The target is a helicase-associated domain-containing protein from Bacillus, possibly a single domain of it. Its site combines loop residues with a helical patch of largely aromatic and nonpolar side chains.

Target sequence: MPTKDKPVSKWNTRDFQAYLKAEHERLYGVPYVPMRGWKAEAGMLGSWVGTKRKPGEYGPEVTKRFIDLCFAEYRPNPQYPGISFGWMKTYMGRNLQRAVAEIKAEAAAQQRREQQAEIGDDFY

Starting minibinder, 64 residues: DLKKLLKAISKLYKKISPFLSKEQRAQFLQFRQAMDFAYKQGDDALFKKGLKDFIEFMKDVASQ

The two are predicted to dock like this:
């Protein structure tokens, strides 16, 4: 689990793997196992999140929202007790469009609150 | 028959799961779920992709 001192905007691939592992255990009570192994998962996460050398296709905030939406949607059962990022990416792709939209809406709402706070400070 | 194939994969799991690691069992079930999902959607291309990936997984298991 990444520390609470590290903002999601700074999370790297290792932070996301720790997050996936911890949240899967917390939510579903079984260990997280990457469908195609940790190396393949690091590659997939790296392309979305980015590295020091290259920005990711979606960035860490969209990536985390996608993971959270997928965990919230999935209902484990005795036959299929868990999932992984590779499964999410392949079969839960609608949550990516939703994650992009939610992050954009939150950024716009935050900017409006900051502008309103500046106006309100002028009145006080 | 894709449903027959899914049943055969489940029978295979029952046979070999005692010889798989905990991680390999979890991976097997995720591949089985992927094919089951594709079957329920009627998506033959996605099913074939899942089967190909499953076969590659099984080759890796067998090489250990």
């Amino acid at each position: 689990m990444p520390t609470k001192d590290k903002p999601v905007s700074k999370w790297n691939t290792r932070d996301f793997q720790a997050y996936l592992k911890a949240e899967h255990e917390r939510l579903y009570g079984v260990p997280y196992v990457p469908m195609r192994g940790w190396k393949a998962e690091a590659g997939m996460l790296g392309s979305w999140v980015g590295t020091k050398r290259k920005p990711g296709e979606y960035g860490p905030e969209v990536t985390k929202r996608f993971i959270d939406l997928c965990f919230a949607e999935y209902r484990p059962n005795p036959q299929y007790p868990g999932i992984s990022f590779g499964w999410m990416k392949t079969y839960m792709g609608r949550n990516l469009q939703r994650a992009v939209a939610e992050i954009k809406a939150e950024a716009a709402a935050q900017q409006r609150r900051e502008q309103q706070a500046e106006i309100g400070d002028d009145f006080y | 028959d894709l449903k027959k194939l899914l049943k055969a994969i489940s029978k295979l799991y029952k046979k070999i799961s005692p010889f798989l690691s905990k991680e390999q069992r979890a991976q097997f079930l995720q591949f089985r779920q992927a094919m089951d999902f594709a079957y329920k959607q009627g998506d033959d291309a996605l099913f074939k992709k899942g089967l190909k990936d499953f076969i590659e997984f099984m080759k890796d298991v067998a090489s250990q």

The binder's second helix lies against target loop residues V33 to R36 and Y80 to S84, and against the helical W87 and Y91. Its third helix reaches target R36 and Y91. All structures and outcomes here are model predictions, so experiments might show different effects on binding. Each round tests one substitution on the incumbent, the best design so far.

## Round 1: L29V

L29V, in the binder's second helix, ranks lower than the starting design. Leucine only brushes target Q79, Y80 and P81, whereas valine rests against Y80. The contacts do not explain the loss, although a β-branched valine may suit the helix less well. L29 stays.

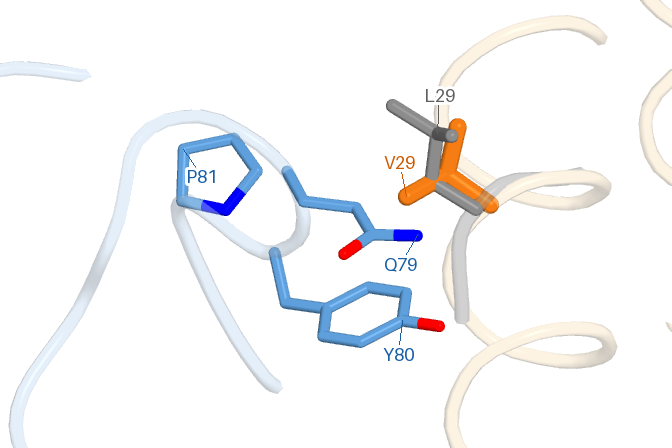
L29V is shown with the old side chain in gray, the new one in orange, and target Q79, Y80 and P81 in blue. These views use one predicted model apiece and draw its polar contacts as dashes; the text goes by what most predictions agree on, which may be fewer bonds.

## Round 2: Q27W

Q27W is predicted to bind far worse. The second-helix glutamine lies against target V33 and M35 and hydrogen-bonds to the backbone of P34 and M35. With tryptophan, the binder cannot be placed reliably, which suggests that a bulky ring is no replacement for a slim amide along this loop.

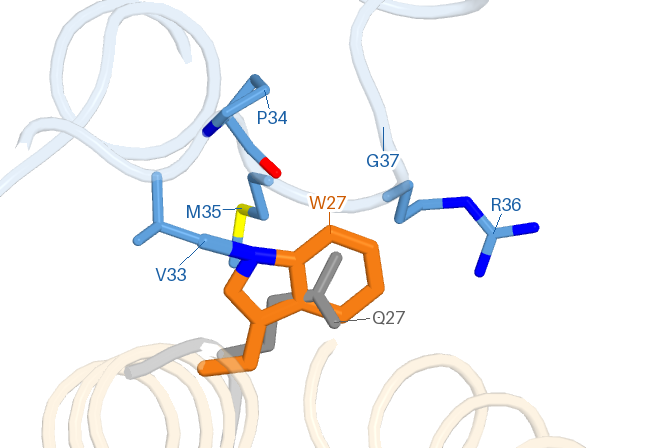
Q27W is shown beside the target loop from V33 to G37.

## Round 3: Q33G

Q33G, also in the second helix, outperforms the incumbent in silico by a wide margin. Glutamine hydrogen-bonds to target Y74 and contacts the rings of Y74, Y80 and W87, while glycine only grazes the last two. Elsewhere, binder L29 now meets target Y80, and binder Q30 meets target G82 and W87. Binder E23 leaves target V33, and Q30 loses its bond to the target's S84 backbone. Removing the side chain plausibly lets the helix settle closer to the aromatic surface. Q33G is carried forward.

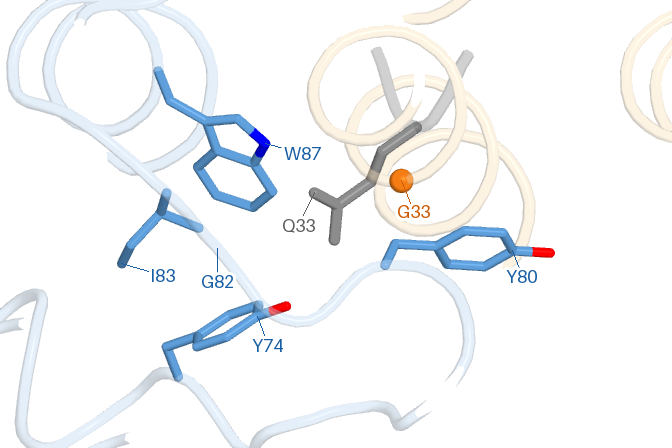
Q33G is shown with target Y74, Y80, G82, I83 and W87.

## Round 4: L46A

Predicted affinity is lower with L46A, in the third helix. Leucine spans target T90 and Y91, but alanine reaches only Y91. The smaller nonpolar contact probably accounts for the drop, and L46 is retained.

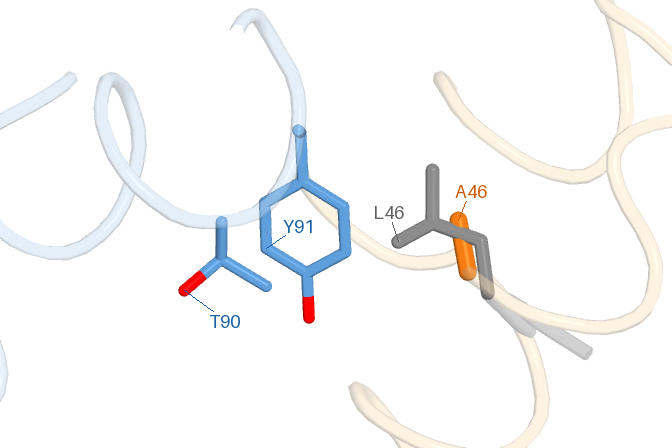
L46A is shown with target T90 and Y91.

## Round 5: Q30V

Q30V is far inferior by the score. From the second helix, Q30 hydrogen-bonds to target S84 and the V33 backbone while nestling among M35, G82, I83 and W87, and its own backbone bonds to W87. The valine variant yields no dependable model of the complex. A short, nonpolar side chain presumably cannot bridge the two target loops.

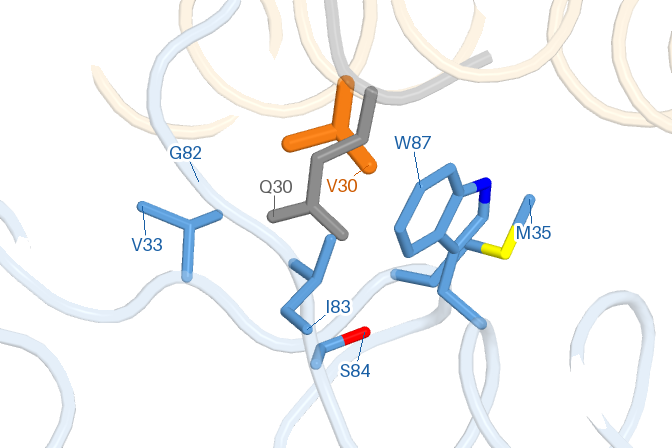
Q30V is shown with target V33, M35, G82, I83, S84 and W87.

## Round 6: A26D

A26D, in the second helix, ranks far lower. Both alanine and aspartate sit against target V33, but the backbone of binder Q30 loses its hydrogen bond to target W87. A carboxylate beside a nonpolar valine may disturb the seating of the helix in this particular design. A26 stays.

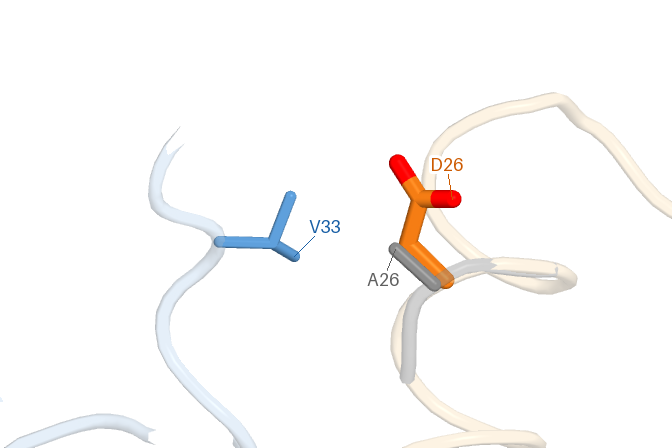
A26D is shown with target V33.

## Round 7: R32Y

R32Y underperforms in silico. The second-helix arginine both leans on target Y80 and hydrogen-bonds to it. Tyrosine keeps the packing without the bond, so the polar interaction appears to matter here.

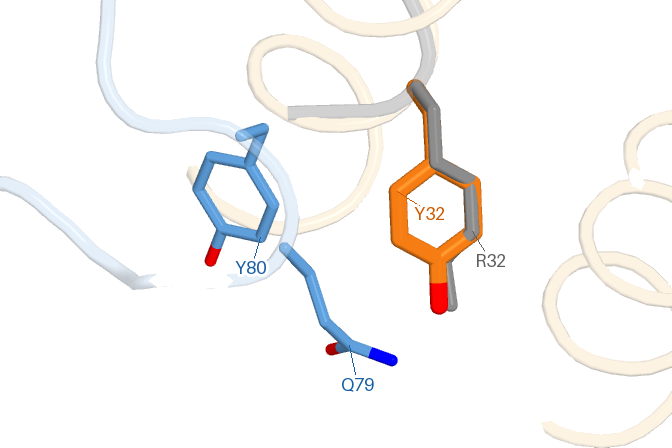
R32Y is shown with target Q79 and Y80.

## Round 8: R32E

R32E is predicted to bind better. Glutamate preserves both interactions with target Y80 and adds a hydrogen bond to Q79. Binder Q30 also recovers its bond to the target's S84 backbone. Across tyrosine, arginine and glutamate, the ranking seems to follow hydrogen bonding to this loop, with no need for a positive charge. R32E joins Q33G in the incumbent.

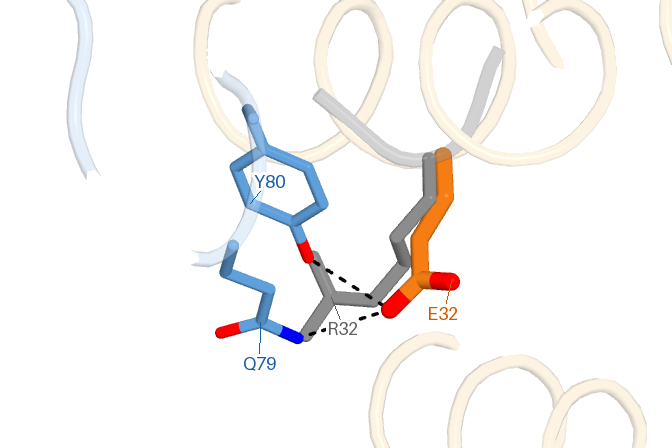
R32E is shown with target Q79 and Y80.

## Round 9: F37K

With F37K, the design is inferior by the score. The second-helix phenylalanine lies against target W87, Y91 and M92. Lysine keeps only W87 and forms a salt bridge with target E73. The ion pair apparently does not make up for bringing a charge onto this hydrophobic patch, and F37 stays.

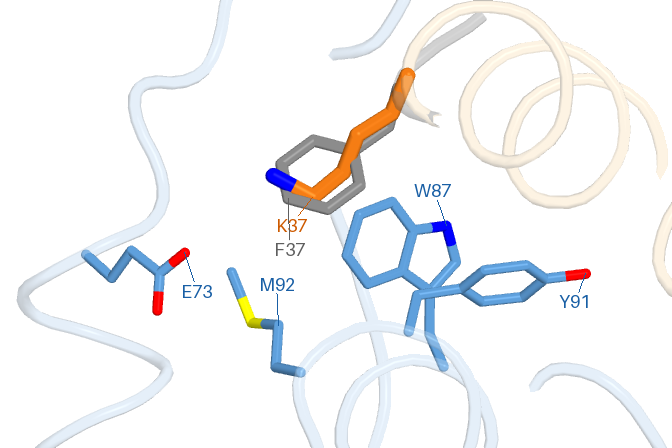
F37K is shown with target E73, W87, Y91 and M92.

## Round 10: E56P

E56P leaves predicted affinity about the same. Neither residue makes a persistent target contact from this position in the third helix. Proline usually strains a helix, but no clear penalty appears here. The substitution is not adopted.

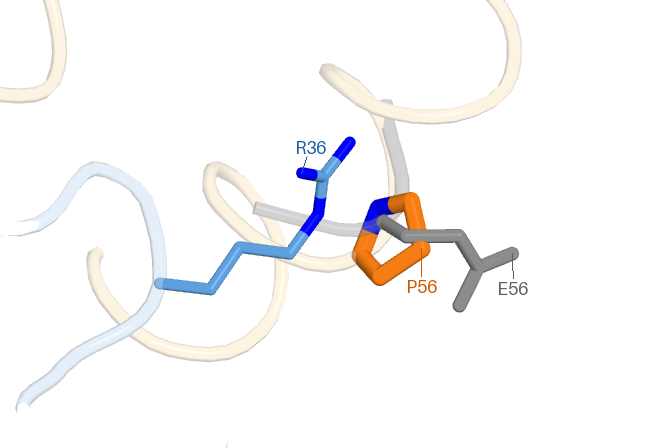
E56P is shown with target R36.

## Round 11: A26S

A26S ranks about level with the incumbent. Serine touches target V33 as alanine does, suggesting that there is room for a small hydroxyl group. Alanine is kept.

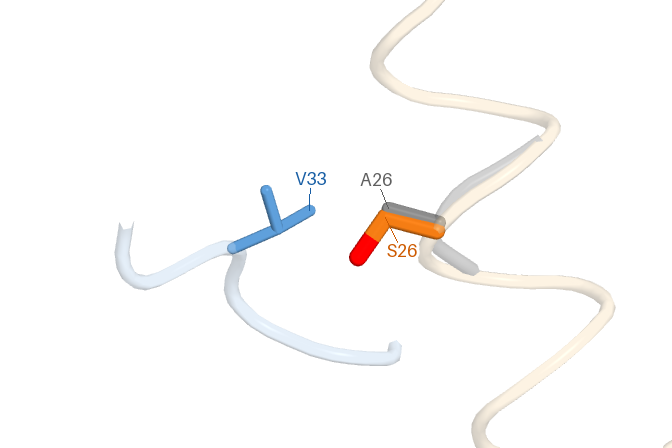
A26S is shown with target V33.

## Round 12: A34G

A34G, in the second helix, is superior by the score. Alanine presses against target W87 and Y91, whereas glycine only skims them, and binder L46 regains contact with target T90. Glycine generally costs helix stability, but losing the methyl group next to binder G33 may let the helix fit more easily over these large rings. A34G is carried forward with R32E and Q33G.

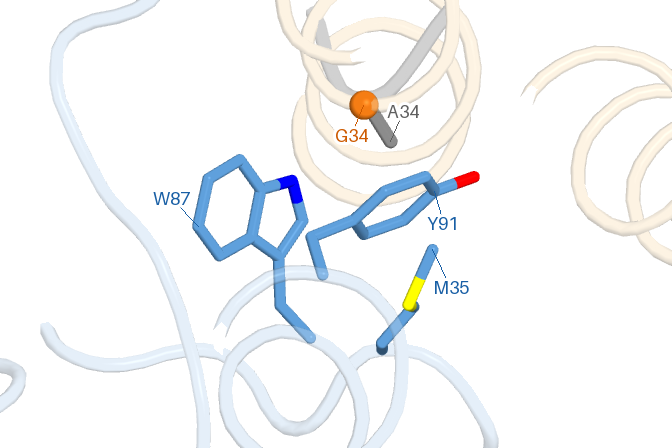
A34G is shown with target M35, W87 and Y91.

## Round 13: Q30Y

Predicted affinity is far lower with Q30Y. Tyrosine still bonds to the target's V33 backbone and adds a bond to the I83 backbone, but it gives up glutamine's bonds to S84 and its contact with G82. Binder A26 also separates from target V33, and binder Q27 loses its bond to target P34 and its packing against M35. The ring seems to wedge the neighboring helical turn away from the loop.

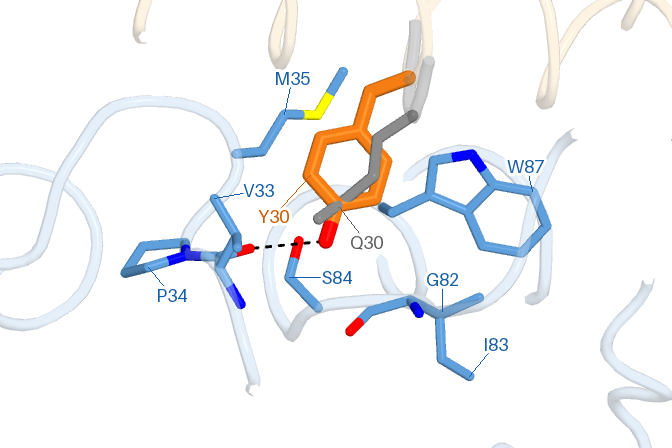
Q30Y is shown with target V33 to M35, G82 to S84, and W87.

## Round 14: F37L

F37L performs about as well as the incumbent in silico. Leucine contacts target W87 but not Y91 or M92, which phenylalanine also reaches. Lysine loses the same contacts and ranks lower, so its charge is the likelier cause of that penalty. F37 remains.

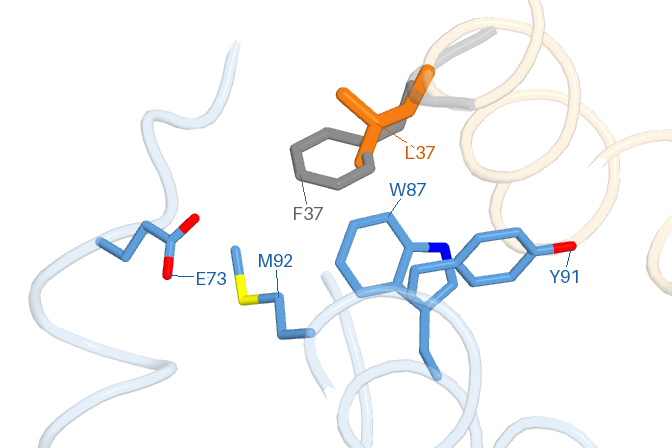
F37L is shown with target E73, W87, Y91 and M92.

## Round 15: G50M

G50M, in the third helix, underperforms badly in silico. Glycine makes only a glancing contact with target Y91, and the methionine variant has no trustworthy placement on the target. A long side chain may crowd Y91 or the binder's own helices, though no contacts are available to confirm either.

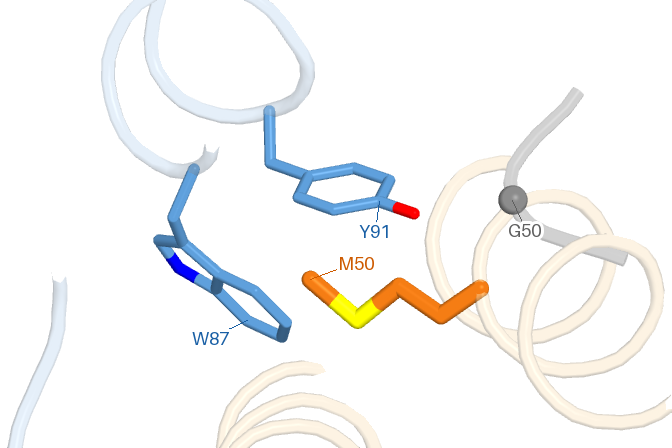
G50M is shown with target W87 and Y91.

## Round 16: F31L

F31L is predicted to bind about equally well. The second-helix phenylalanine covers target M35 and R36, while leucine covers only M35. Binder D60 gains a salt bridge with target R36, which may offset the lost packing. The incumbent is unchanged.

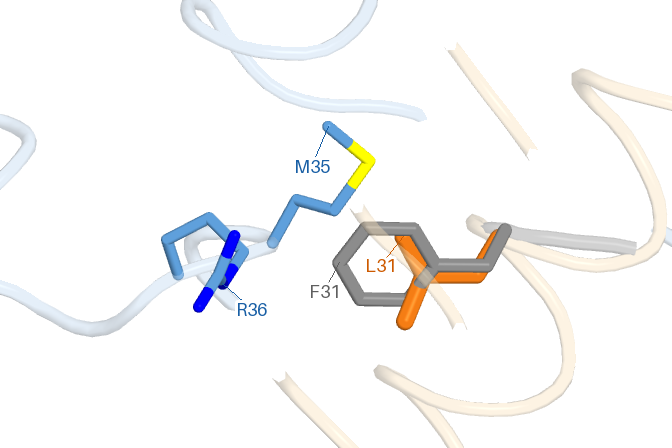
F31L is shown with target M35 and R36.

## Round 17: Q30N

The Q30N variant ranks lower. Asparagine, one methylene shorter, keeps a hydrogen bond to target S84 and still touches M35 and I83, but it no longer contacts G82 or bonds to the V33 and S84 backbones. Binder A38 gains target Y91 as binder L29 loses target Y80. The penalty is milder than with valine or tyrosine, suggesting that both the amide and its reach count.

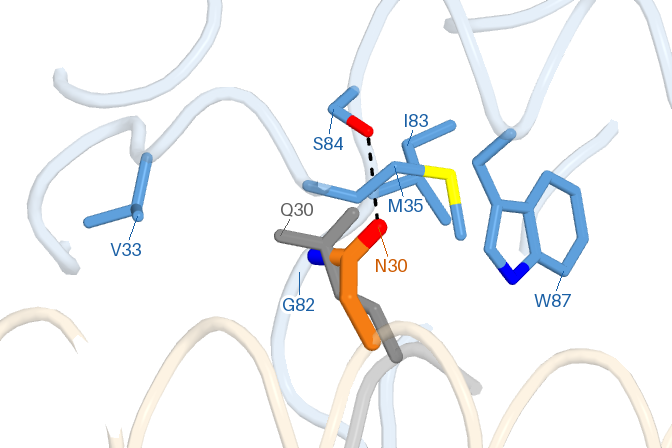
Q30N is shown with target V33, M35, G82, I83, S84 and W87.

## Round 18: A26D

A26D, now tested on a design carrying R32E and A34G, is about equal by the score and is not adopted. Aspartate again takes alanine's place against target V33, but this time the bond between binder Q30 and target W87 survives. The large penalty in round 6 may therefore depend on the surrounding sequence.

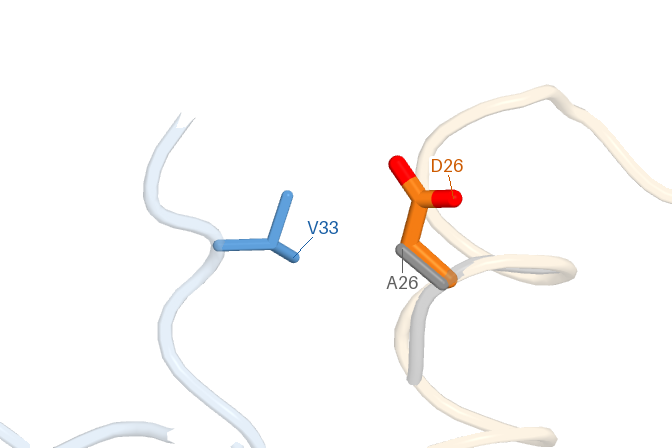
A26D is shown next to target V33.

## Round 19: S10T

S10T, in the first helix, makes no clear difference to predicted affinity. Serine lightly touches target Q79, and threonine also grazes Y80. The position appears peripheral, and S10 stays.

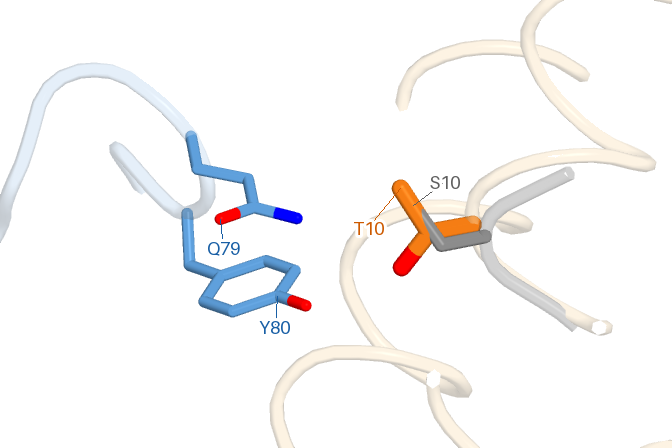
S10T is shown with target Q79 and Y80.

## The final design

The best design carries R32E, Q33G and A34G. It ranks far higher than the starting design, and its interface is predicted with confidence.

Final sequence: DLKKLLKAISKLYKKISPFLSKEQRAQFLQFEGGMDFAYKQGDDALFKKGLKDFIEFMKDVASQ

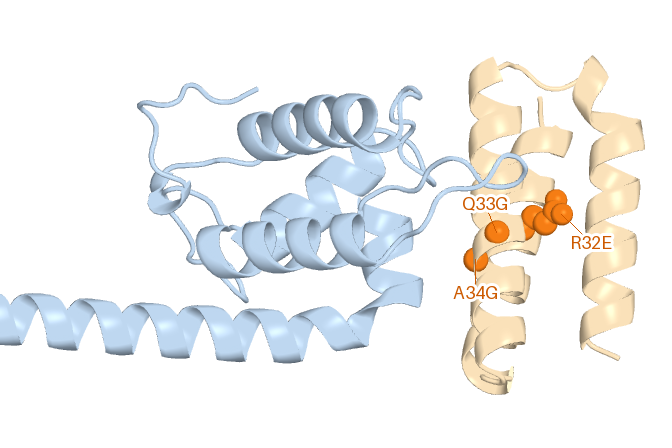
The final complex is shown with the target in pale blue, the binder in pale orange, and the substitutions R32E, Q33G and A34G as orange spheres.

## What the target wants from a binder

The predictions favor a helix that offers hydrogen bonds to the target's loops and leaves room for its aromatic rings. Binder Q30 links the target's V33 backbone to S84, and binder Q27 holds the loop from V33 to M35. Every replacement tried for these glutamines ranks lower. Glutamate is the preferred residue of those tested at binder position 32, where it bonds to target Q79 and Y80. Glycines are favored at binder positions 33 and 34, facing target Y80, W87 and Y91.

Around this center, the predictions favor sizeable nonpolar side chains: phenylalanine or leucine at binder position 31 against target M35, either one at position 37 against target W87, and leucine at position 46 against target T90 and Y91. Binder D53 forms a salt bridge with target R36, though its contribution is untested. Alanine or serine suits binder position 26, where aspartate is a context-dependent risk.

Within the binder, the predictions argue against bulky replacements at positions 27, 30 and 50, shorter side chains at 30 and 46, valine at 29, tyrosine at 32, and lysine at 37.